# Mutants of a helical minibinder against CheY

The target is the chemotaxis protein CheY from Halobacterium salinarum, and the binder is a 79-residue minibinder. No experiment backs the structures or binding outcomes described here; all are computed predictions.

Target sequence: AKQVLLVDDSEFMRNLLREILEEEFEIADEAENGVEAVEMYKEYDPDLVMMDIVMPIRDGIEATSEIKEFDAGAHIIMCTSIGQEEKMKKAVKAGADGYITKPFQKPSVMDAISDVLTA

Starting design: SPDPEFDAIVLELYRKLIDGPMTEEQEIVLQFLVEALAASQKARSEEERERRIREIEERHGVSAEEMRRRFFVLYEENQ

The two are predicted to dock like this:
Amino acid sequence: AKQVLLVDDSEFMRNLLREILEEEFEIADEAENGVEAVEMYKEYDPDLVMMDIVMPIRDGIEATSEIKEFDAGAHIIMCTSIGQEEKMKKAVKAGADGYITKPFQKPSVMDAISDVLTA
Amino acid sequence: SPDPEFDAIVLELYRKLIDGPMTEEQEIVLQFLVEALAASQKARSEEERERRIREIEERHGVSAEEMRRRFFVLYEENQ
Repeated sequence: AKQVLLVDDSEFMRNLLREILEEEFEIADEAENGVEAVEMYKEYDPDLVMMDIVMPIRDGIEATSEIKEFDAGAHIIMCTSIGQEEKMKKAVKAGADGYITKPFQKPSVMDAISDVLTA
Repeated sequence: SPDPEFDAIVLELYRKLIDGPMTEEQEIVLQFLVEALAASQKARSEEERERRIREIEERHGVSAEEMRRRFFVLYEENQ
């Protein structure tokens, strides 16, 4: 199964994503900030990263840029909320490959992943 | 959580609908309430919780009180 890294500072949100994904994907690990996300990316070489935008210490935009500098082939999907459109534009410039909107819906999440992984 | 019974029924409805598709109203209301629930769980004080909820209200352009009322309409429709 493909490996996914879950990155969100909310344990609640990570639990929701895990419930959606764990039947079809292996969860490599879970990060609570952008520093952990970059470190875990290098450690696990996951097939996909689900990346929250706003996080303490290092945000998802910075983490996306760092991961893409390390591995230009990384697959990164941003997890956005209403009112984060300007941040999403910055995430695209940082190299984000796709996005999903909270609250998570399984078909939307699976479609976004399929689009990124088959592109 | 200041109202764990409300939180529980929000999650009950969300889990029932997570496999999609949601109606537009379900999406709007659950987008707010699920985010508010997550923000409340991260808060370490009532003051922080209130600040986080106000930030969510500002981004969505709607009050938590209104979303609660709209939620109960959806909840009854889904029973």

From binder helix 1, Tyr14 lies against target Leu16, Pro103 and Phe104, Arg15 forms a salt bridge with target Glu19, and Ile18 meets target Ile20. Binder Leu11 joins Val34, Leu37, Ala38 and Gln41 of helix 2 around target Phe12. From binder helix 3, Arg59 and His60 reach the target loop carrying Ile82.

## 1. Glutamate 35 to phenylalanine

In the prediction, glutamate 35 to phenylalanine appears highly detrimental to binding. Binder Glu35, in helix 2, only grazes target Met13 and Ser81, yet the mutant cannot be placed reliably on the target. A rigid ring may not fit where the flexible acid does.

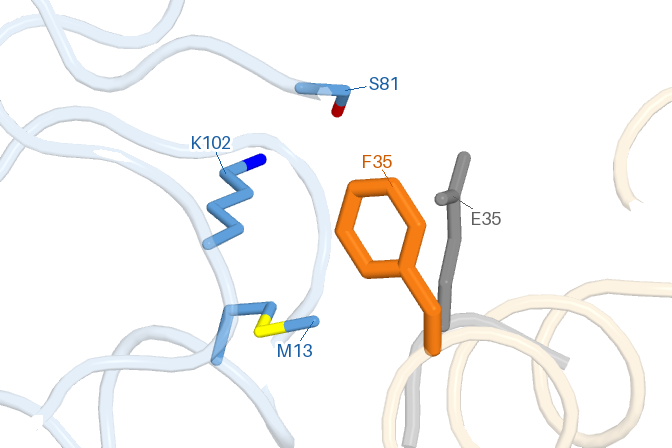
Glutamate 35 (gray) to phenylalanine (orange), with target Met13, Ser81 and Lys102 in blue. These views use one predicted model apiece and draw its polar contacts as dashes; the text counts only contacts that most of the models share.

## 2. Leucine 37 to methionine

With leucine 37 to methionine, predicted affinity stays about where it was. Both side chains rest on target Phe12 from helix 2, suggesting that either aliphatic shape can cover the ring. Leucine is retained.

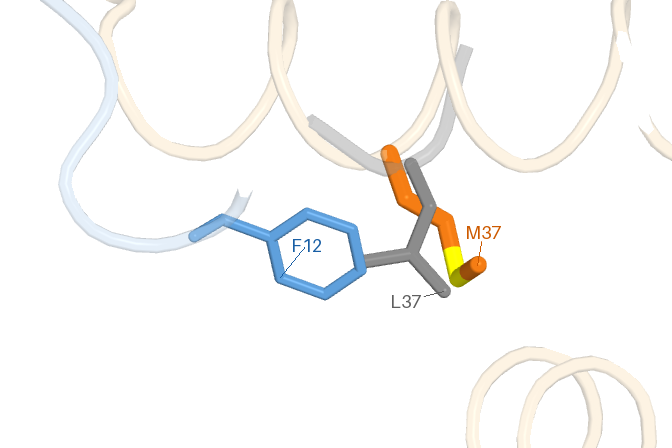
Leucine 37 to methionine, with target Phe12.

## 3. Glycine 20 to tyrosine, histidine 60 to isoleucine

Mutating glycine 20 to tyrosine and histidine 60 to isoleucine compromises predicted affinity. Binder loop position 20 stays marginal to target Gln105 and Pro107, while binder Ile60 loses the histidine's contact with target Ile82. That loss is a plausible cause, though the mutations are not separated here.

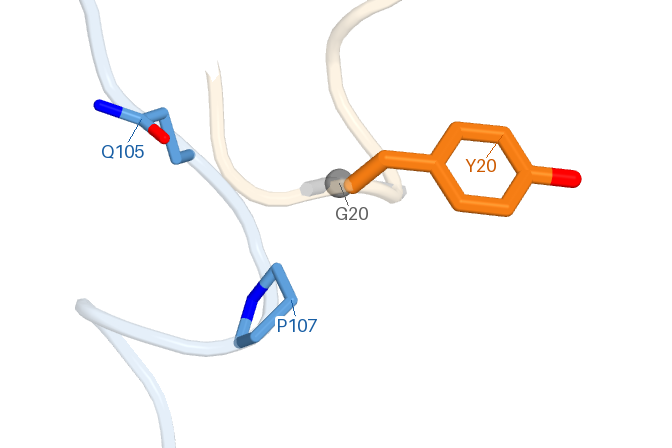
Glycine 20 to tyrosine, with target Gln105 and Pro107.

## 4. Leucine 11 to tryptophan

According to the prediction, leucine 11 to tryptophan makes the binder worse at holding the target. The larger helix 1 residue keeps target Phe12 and adds target Leu16, but binder Val34 and Gln41 lose touch with Phe12. The indole may crowd its neighbours off the ring.

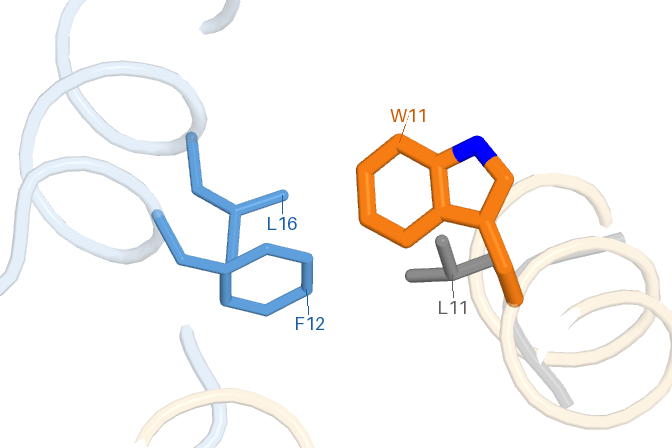
Leucine 11 to tryptophan, with target Phe12 and Leu16.

## 5. Glutamine 31 to threonine, alanine 38 to tyrosine

Glutamine 31 to threonine with alanine 38 to tyrosine appears severely detrimental to modelled binding. Beforehand, binder Gln31 hydrogen-bonds to the backbone of target Lys102, and binder Ala38 sits against target Phe12 and Met13. Afterwards, no dependable complex emerges. Tyrosine may overfill the alanine's space, but either helix 2 mutation could be responsible.

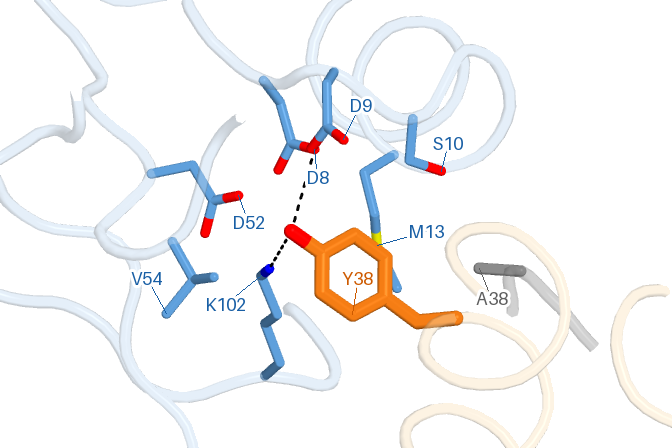
Alanine 38 to tyrosine, with target residues including Asp9, Ser10, Met13 and Lys102.

## 6. Glutamine 31 to glutamate

With glutamine 31 to glutamate, computed affinity is roughly unchanged. The side chain's hydrogen bond moves from the backbone of target Lys102 to that of target Ile82, which binder Arg59 releases. These exchanges seem to cancel, and the starting design remains the best design so far.

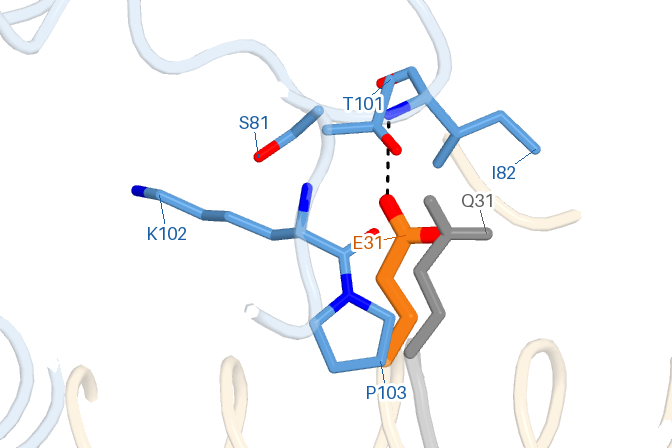
Glutamine 31 to glutamate, with target Ile82, Lys102 and Pro103.

## 7. Glutamine 31 to glycine

The glutamine 31 to glycine mutation greatly boosts predicted affinity. Glycine gives up the bond to target Lys102 and only skims target Pro103. Hydrogen bonds form elsewhere, however, from the binder's Met22 backbone to target Gln105 and from binder Glu35 and Arg59 to target Ser81.

Glycine usually costs helix stability, but removing this side chain may let the binder settle better against the target's loops. This mutant becomes the best design so far.

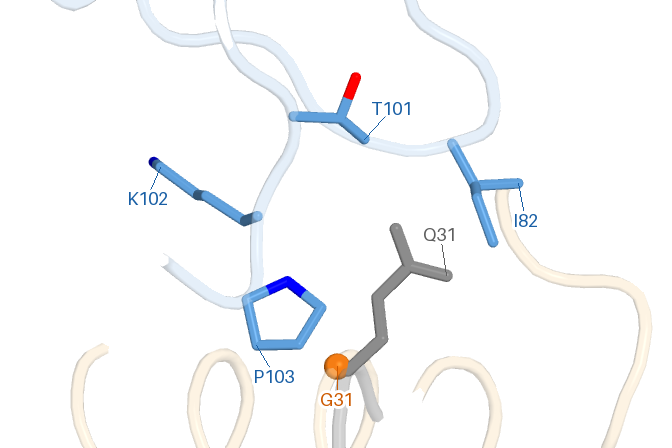
Glutamine 31 to glycine, with target Ile82, Thr101, Lys102 and Pro103.

## 8. Histidine 60 to tyrosine

According to the prediction, histidine 60 to tyrosine makes the binder slightly better at holding the target. Tyrosine preserves the contact with target Ile82 and adds a hydrogen bond to target Ser81, while binder Tyr14 and Met22 pick up target Pro103. The longer aromatic side chain may fit the loop more fully. Tyr60 is carried forward.

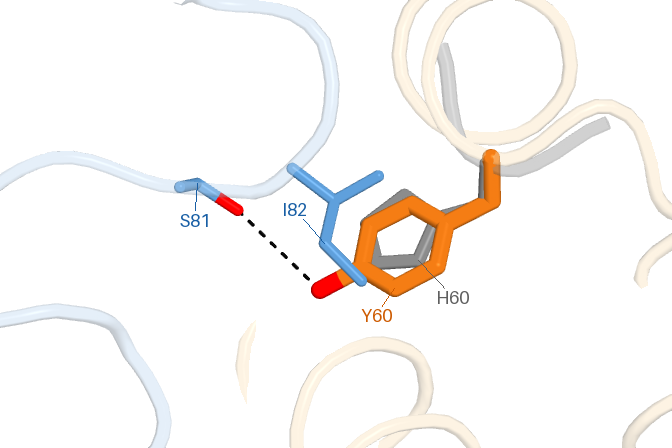
Histidine 60 to tyrosine, with target Ser81 and Ile82.

## 9. Glycine 20 to phenylalanine

Glycine 20 to phenylalanine appears inconsequential for predicted binding. Like glycine, the ring hardly engages target Gln105 and Pro107, so it probably buries little surface. Glycine stays.

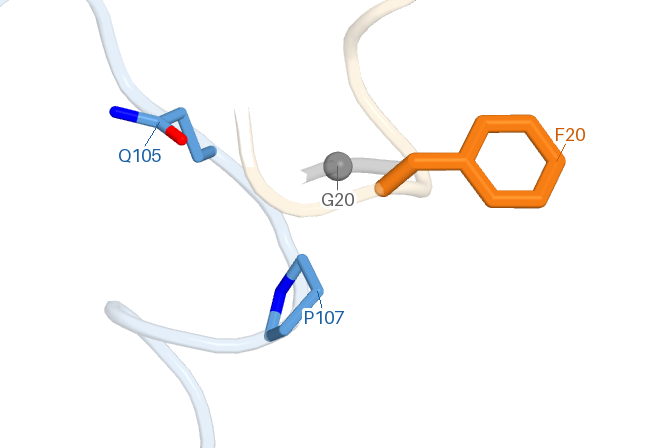
Glycine 20 to phenylalanine, with target Gln105 and Pro107.

## 10. Leucine 11 to valine, lysine 42 to tyrosine

With leucine 11 to valine and lysine 42 to tyrosine, modelled affinity falls. Binder Val11 still meets target Phe12, but binder Ala38 and Gln41 lose it. In helix 2, position 42 leaves target Asp9 for target Pro56. Thinner cover on the ring or removal of a positive charge beside the aspartate could each explain the decline.

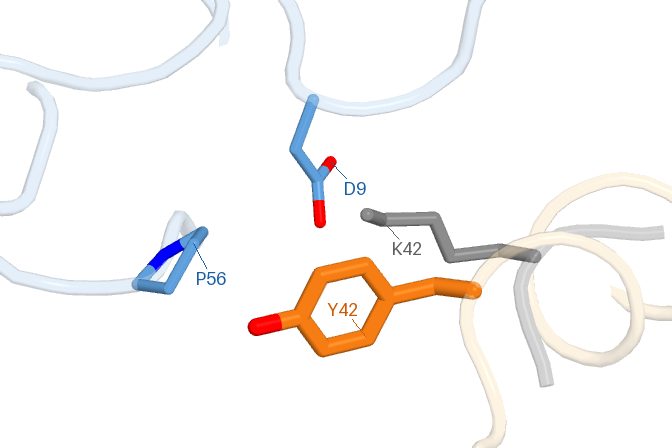
Lysine 42 to tyrosine, with target Asp9 and Pro56.

## 11. Arginine 59 to tyrosine, tyrosine 60 to isoleucine

Mutating arginine 59 to tyrosine and tyrosine 60 to isoleucine sharply compromises predicted affinity. Both original residues hydrogen-bond to target Ser81 and lean on target Ile82. Binder Tyr59 instead engages target Gly83 and Gln84, and binder Ile60 scarcely reaches Ile82. Together, the mutations seem to loosen helix 3 from this loop.

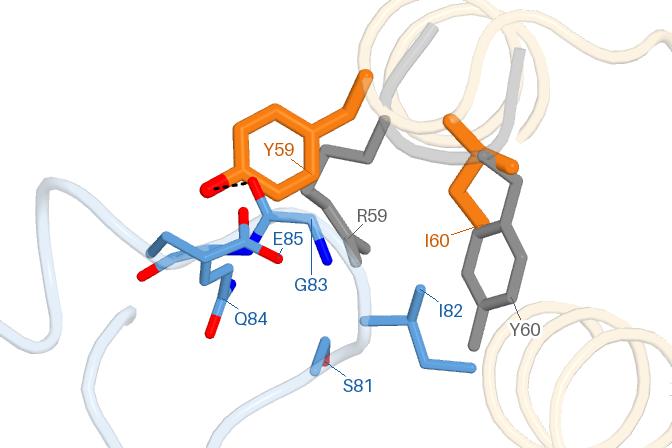
Arginine 59 to tyrosine and tyrosine 60 to isoleucine, with target Ser81 through Glu85.

## 12. Arginine 15 to lysine, glutamate 27 to leucine

According to the prediction, arginine 15 to lysine with glutamate 27 to leucine makes the binder no better or worse at holding the target. Binder Lys15 preserves the salt bridge to target Glu19. In helix 2, Leu27 replaces a hydrogen bond to target Gln105 with packing against that residue and target Pro103, apparently an even trade. Neither mutation is kept.

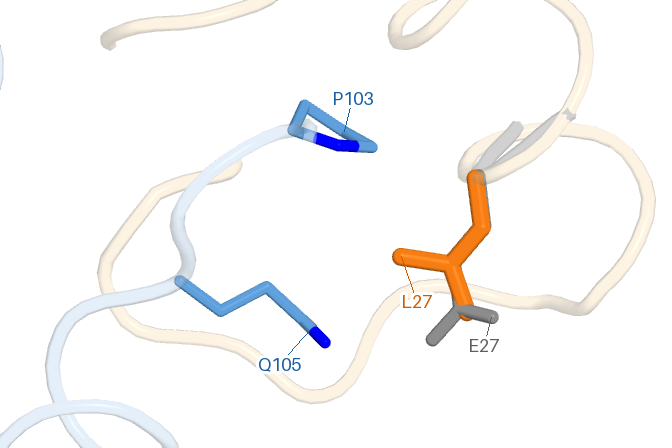
Glutamate 27 to leucine, with target Pro103 and Gln105.

## 13. Isoleucine 18 to valine, leucine 37 to isoleucine

Isoleucine 18 to valine with leucine 37 to isoleucine appears beneficial to computed binding. Binder Val18 retains the contact with target Ile20 and the backbone hydrogen bond to target Lys106, and binder Ile37 stays on target Phe12. Binder Ala38 loses Phe12, and binder Tyr60 loses its bond to target Ser81, so the contacts do not explain the gain. Both mutations are carried forward.

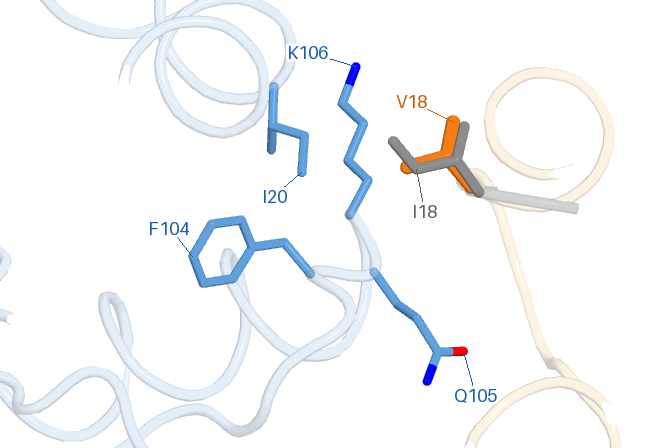
Isoleucine 18 to valine, with target Ile20, Phe104, Gln105 and Lys106.

## 14. Aspartate 19 to serine, valine 34 to leucine

With aspartate 19 to serine and valine 34 to leucine, predicted affinity rises slightly. Binder loop position 19 remains at the fringe of target Lys106 and Pro107. Binder position 34 keeps target Leu16 and exchanges target Pro103 for Phe12. Leucine may fill this hydrophobic patch better, though the serine could also contribute. Both join the best design so far.

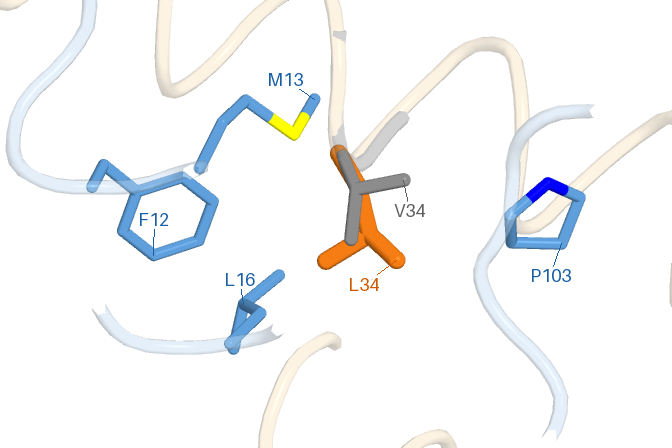
Valine 34 to leucine, with target Phe12, Met13, Leu16 and Pro103.

## 15. Leucine 34 to asparagine

The leucine 34 to asparagine mutation spares modelled affinity. Asparagine is polar but similar in outline to leucine, and it also touches target Phe12 and Leu16. Size may therefore matter more here than hydrophobicity. Leucine is retained.

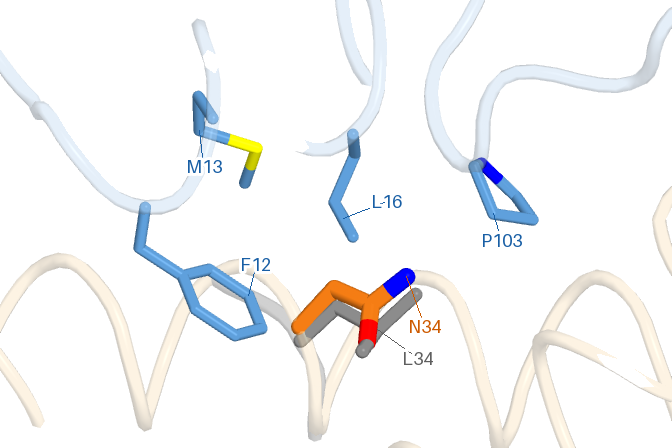
Leucine 34 to asparagine, with target Phe12, Met13, Leu16 and Pro103.

## 16. Leucine 34 to tyrosine, arginine 59 to glutamine

According to the prediction, leucine 34 to tyrosine with arginine 59 to glutamine makes the binder much worse at holding the target. Binder Tyr34 still meets target Phe12 and Leu16. Binder Gln59 keeps the hydrogen bond to the backbone of target Ile82 but lacks arginine's packing along target Ile82 and Gly83. Crowding by the tyrosine, weaker loop contact, or both may be responsible.

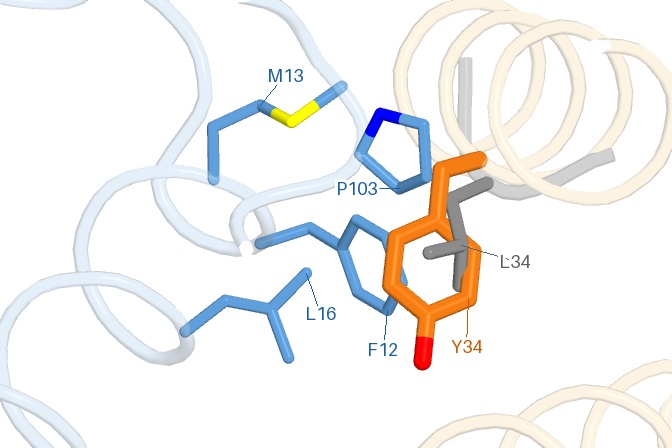
Leucine 34 to tyrosine, with target Phe12, Met13, Leu16 and Pro103.

## 17. Glutamine 41 to aspartate

Glutamine 41 to aspartate appears inconsequential for predicted binding. The shorter helix 2 side chain largely withdraws from target Phe12, suggesting that the glutamine's contact adds little. The mutation is not kept.

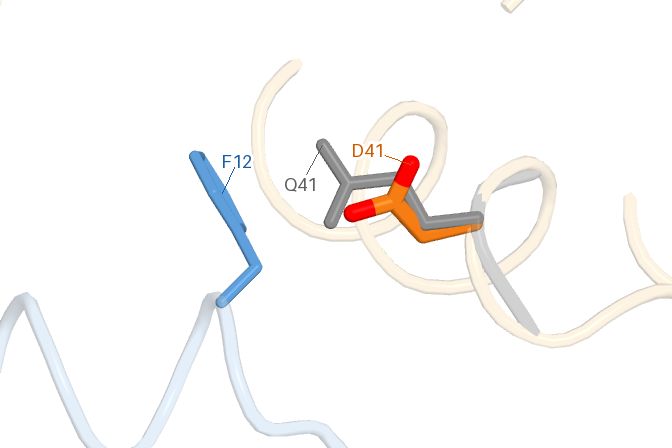
Glutamine 41 to aspartate, with target Phe12.

## The overall best design and what the predictions favor

Mutant 14 is the overall best: SPDPEFDAIVLELYRKLVSGPMTEEQEIVLGFLLEAIAASQKARSEEERERRIREIEERYGVSAEEMRRRFFVLYEENQ

It differs from the start by Val18, Ser19, Gly31, Leu34, Ile37 and Tyr60. It is predicted to bind far better, with a confidently modelled interface.

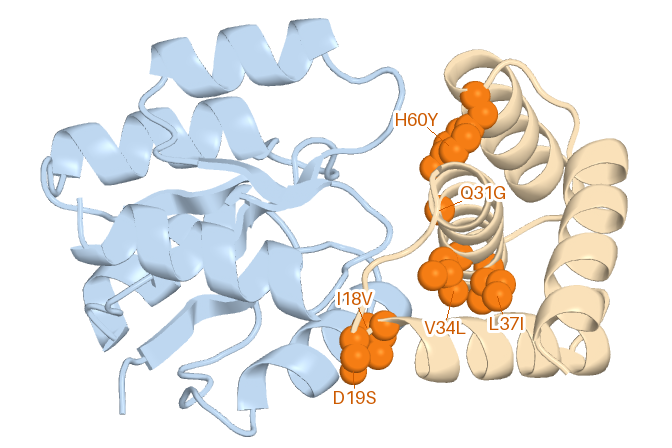
The final complex, with the target pale blue, the binder pale orange and side chains that differ from the start as orange spheres.

Around target Phe12, Met13 and Leu16, the predictions favor small or medium side chains: binder Leu11, Leu34, Ile37 and Ala38, with asparagine tolerated at 34. Every mutant placing an aromatic residue at binder position 11, 34, 35 or 38 fares worse, although only 11 and 35 are tested alone. The clearest single gain comes from glycine at binder position 31, where leaving room seems worth more than a hydrogen bond.

At the target's Ser81 to Gly83 loop, the predictions favor binder Glu35 as a hydrogen-bond partner, the long Arg59, and an aromatic residue at 60, preferably tyrosine. Mutants that replace Arg59 or put isoleucine at 60 all lose ground, always alongside another mutation.

The favored design also keeps aromatic Tyr14 against target Pro103 and Phe104, aliphatic Val18 against target Ile20, and Met22 and Glu27 beside target Gln105. Positive charges at binder positions 15 and 42 face target Glu19 and Asp9, respectively. Added bulk at binder loop position 20 brings no predicted benefit.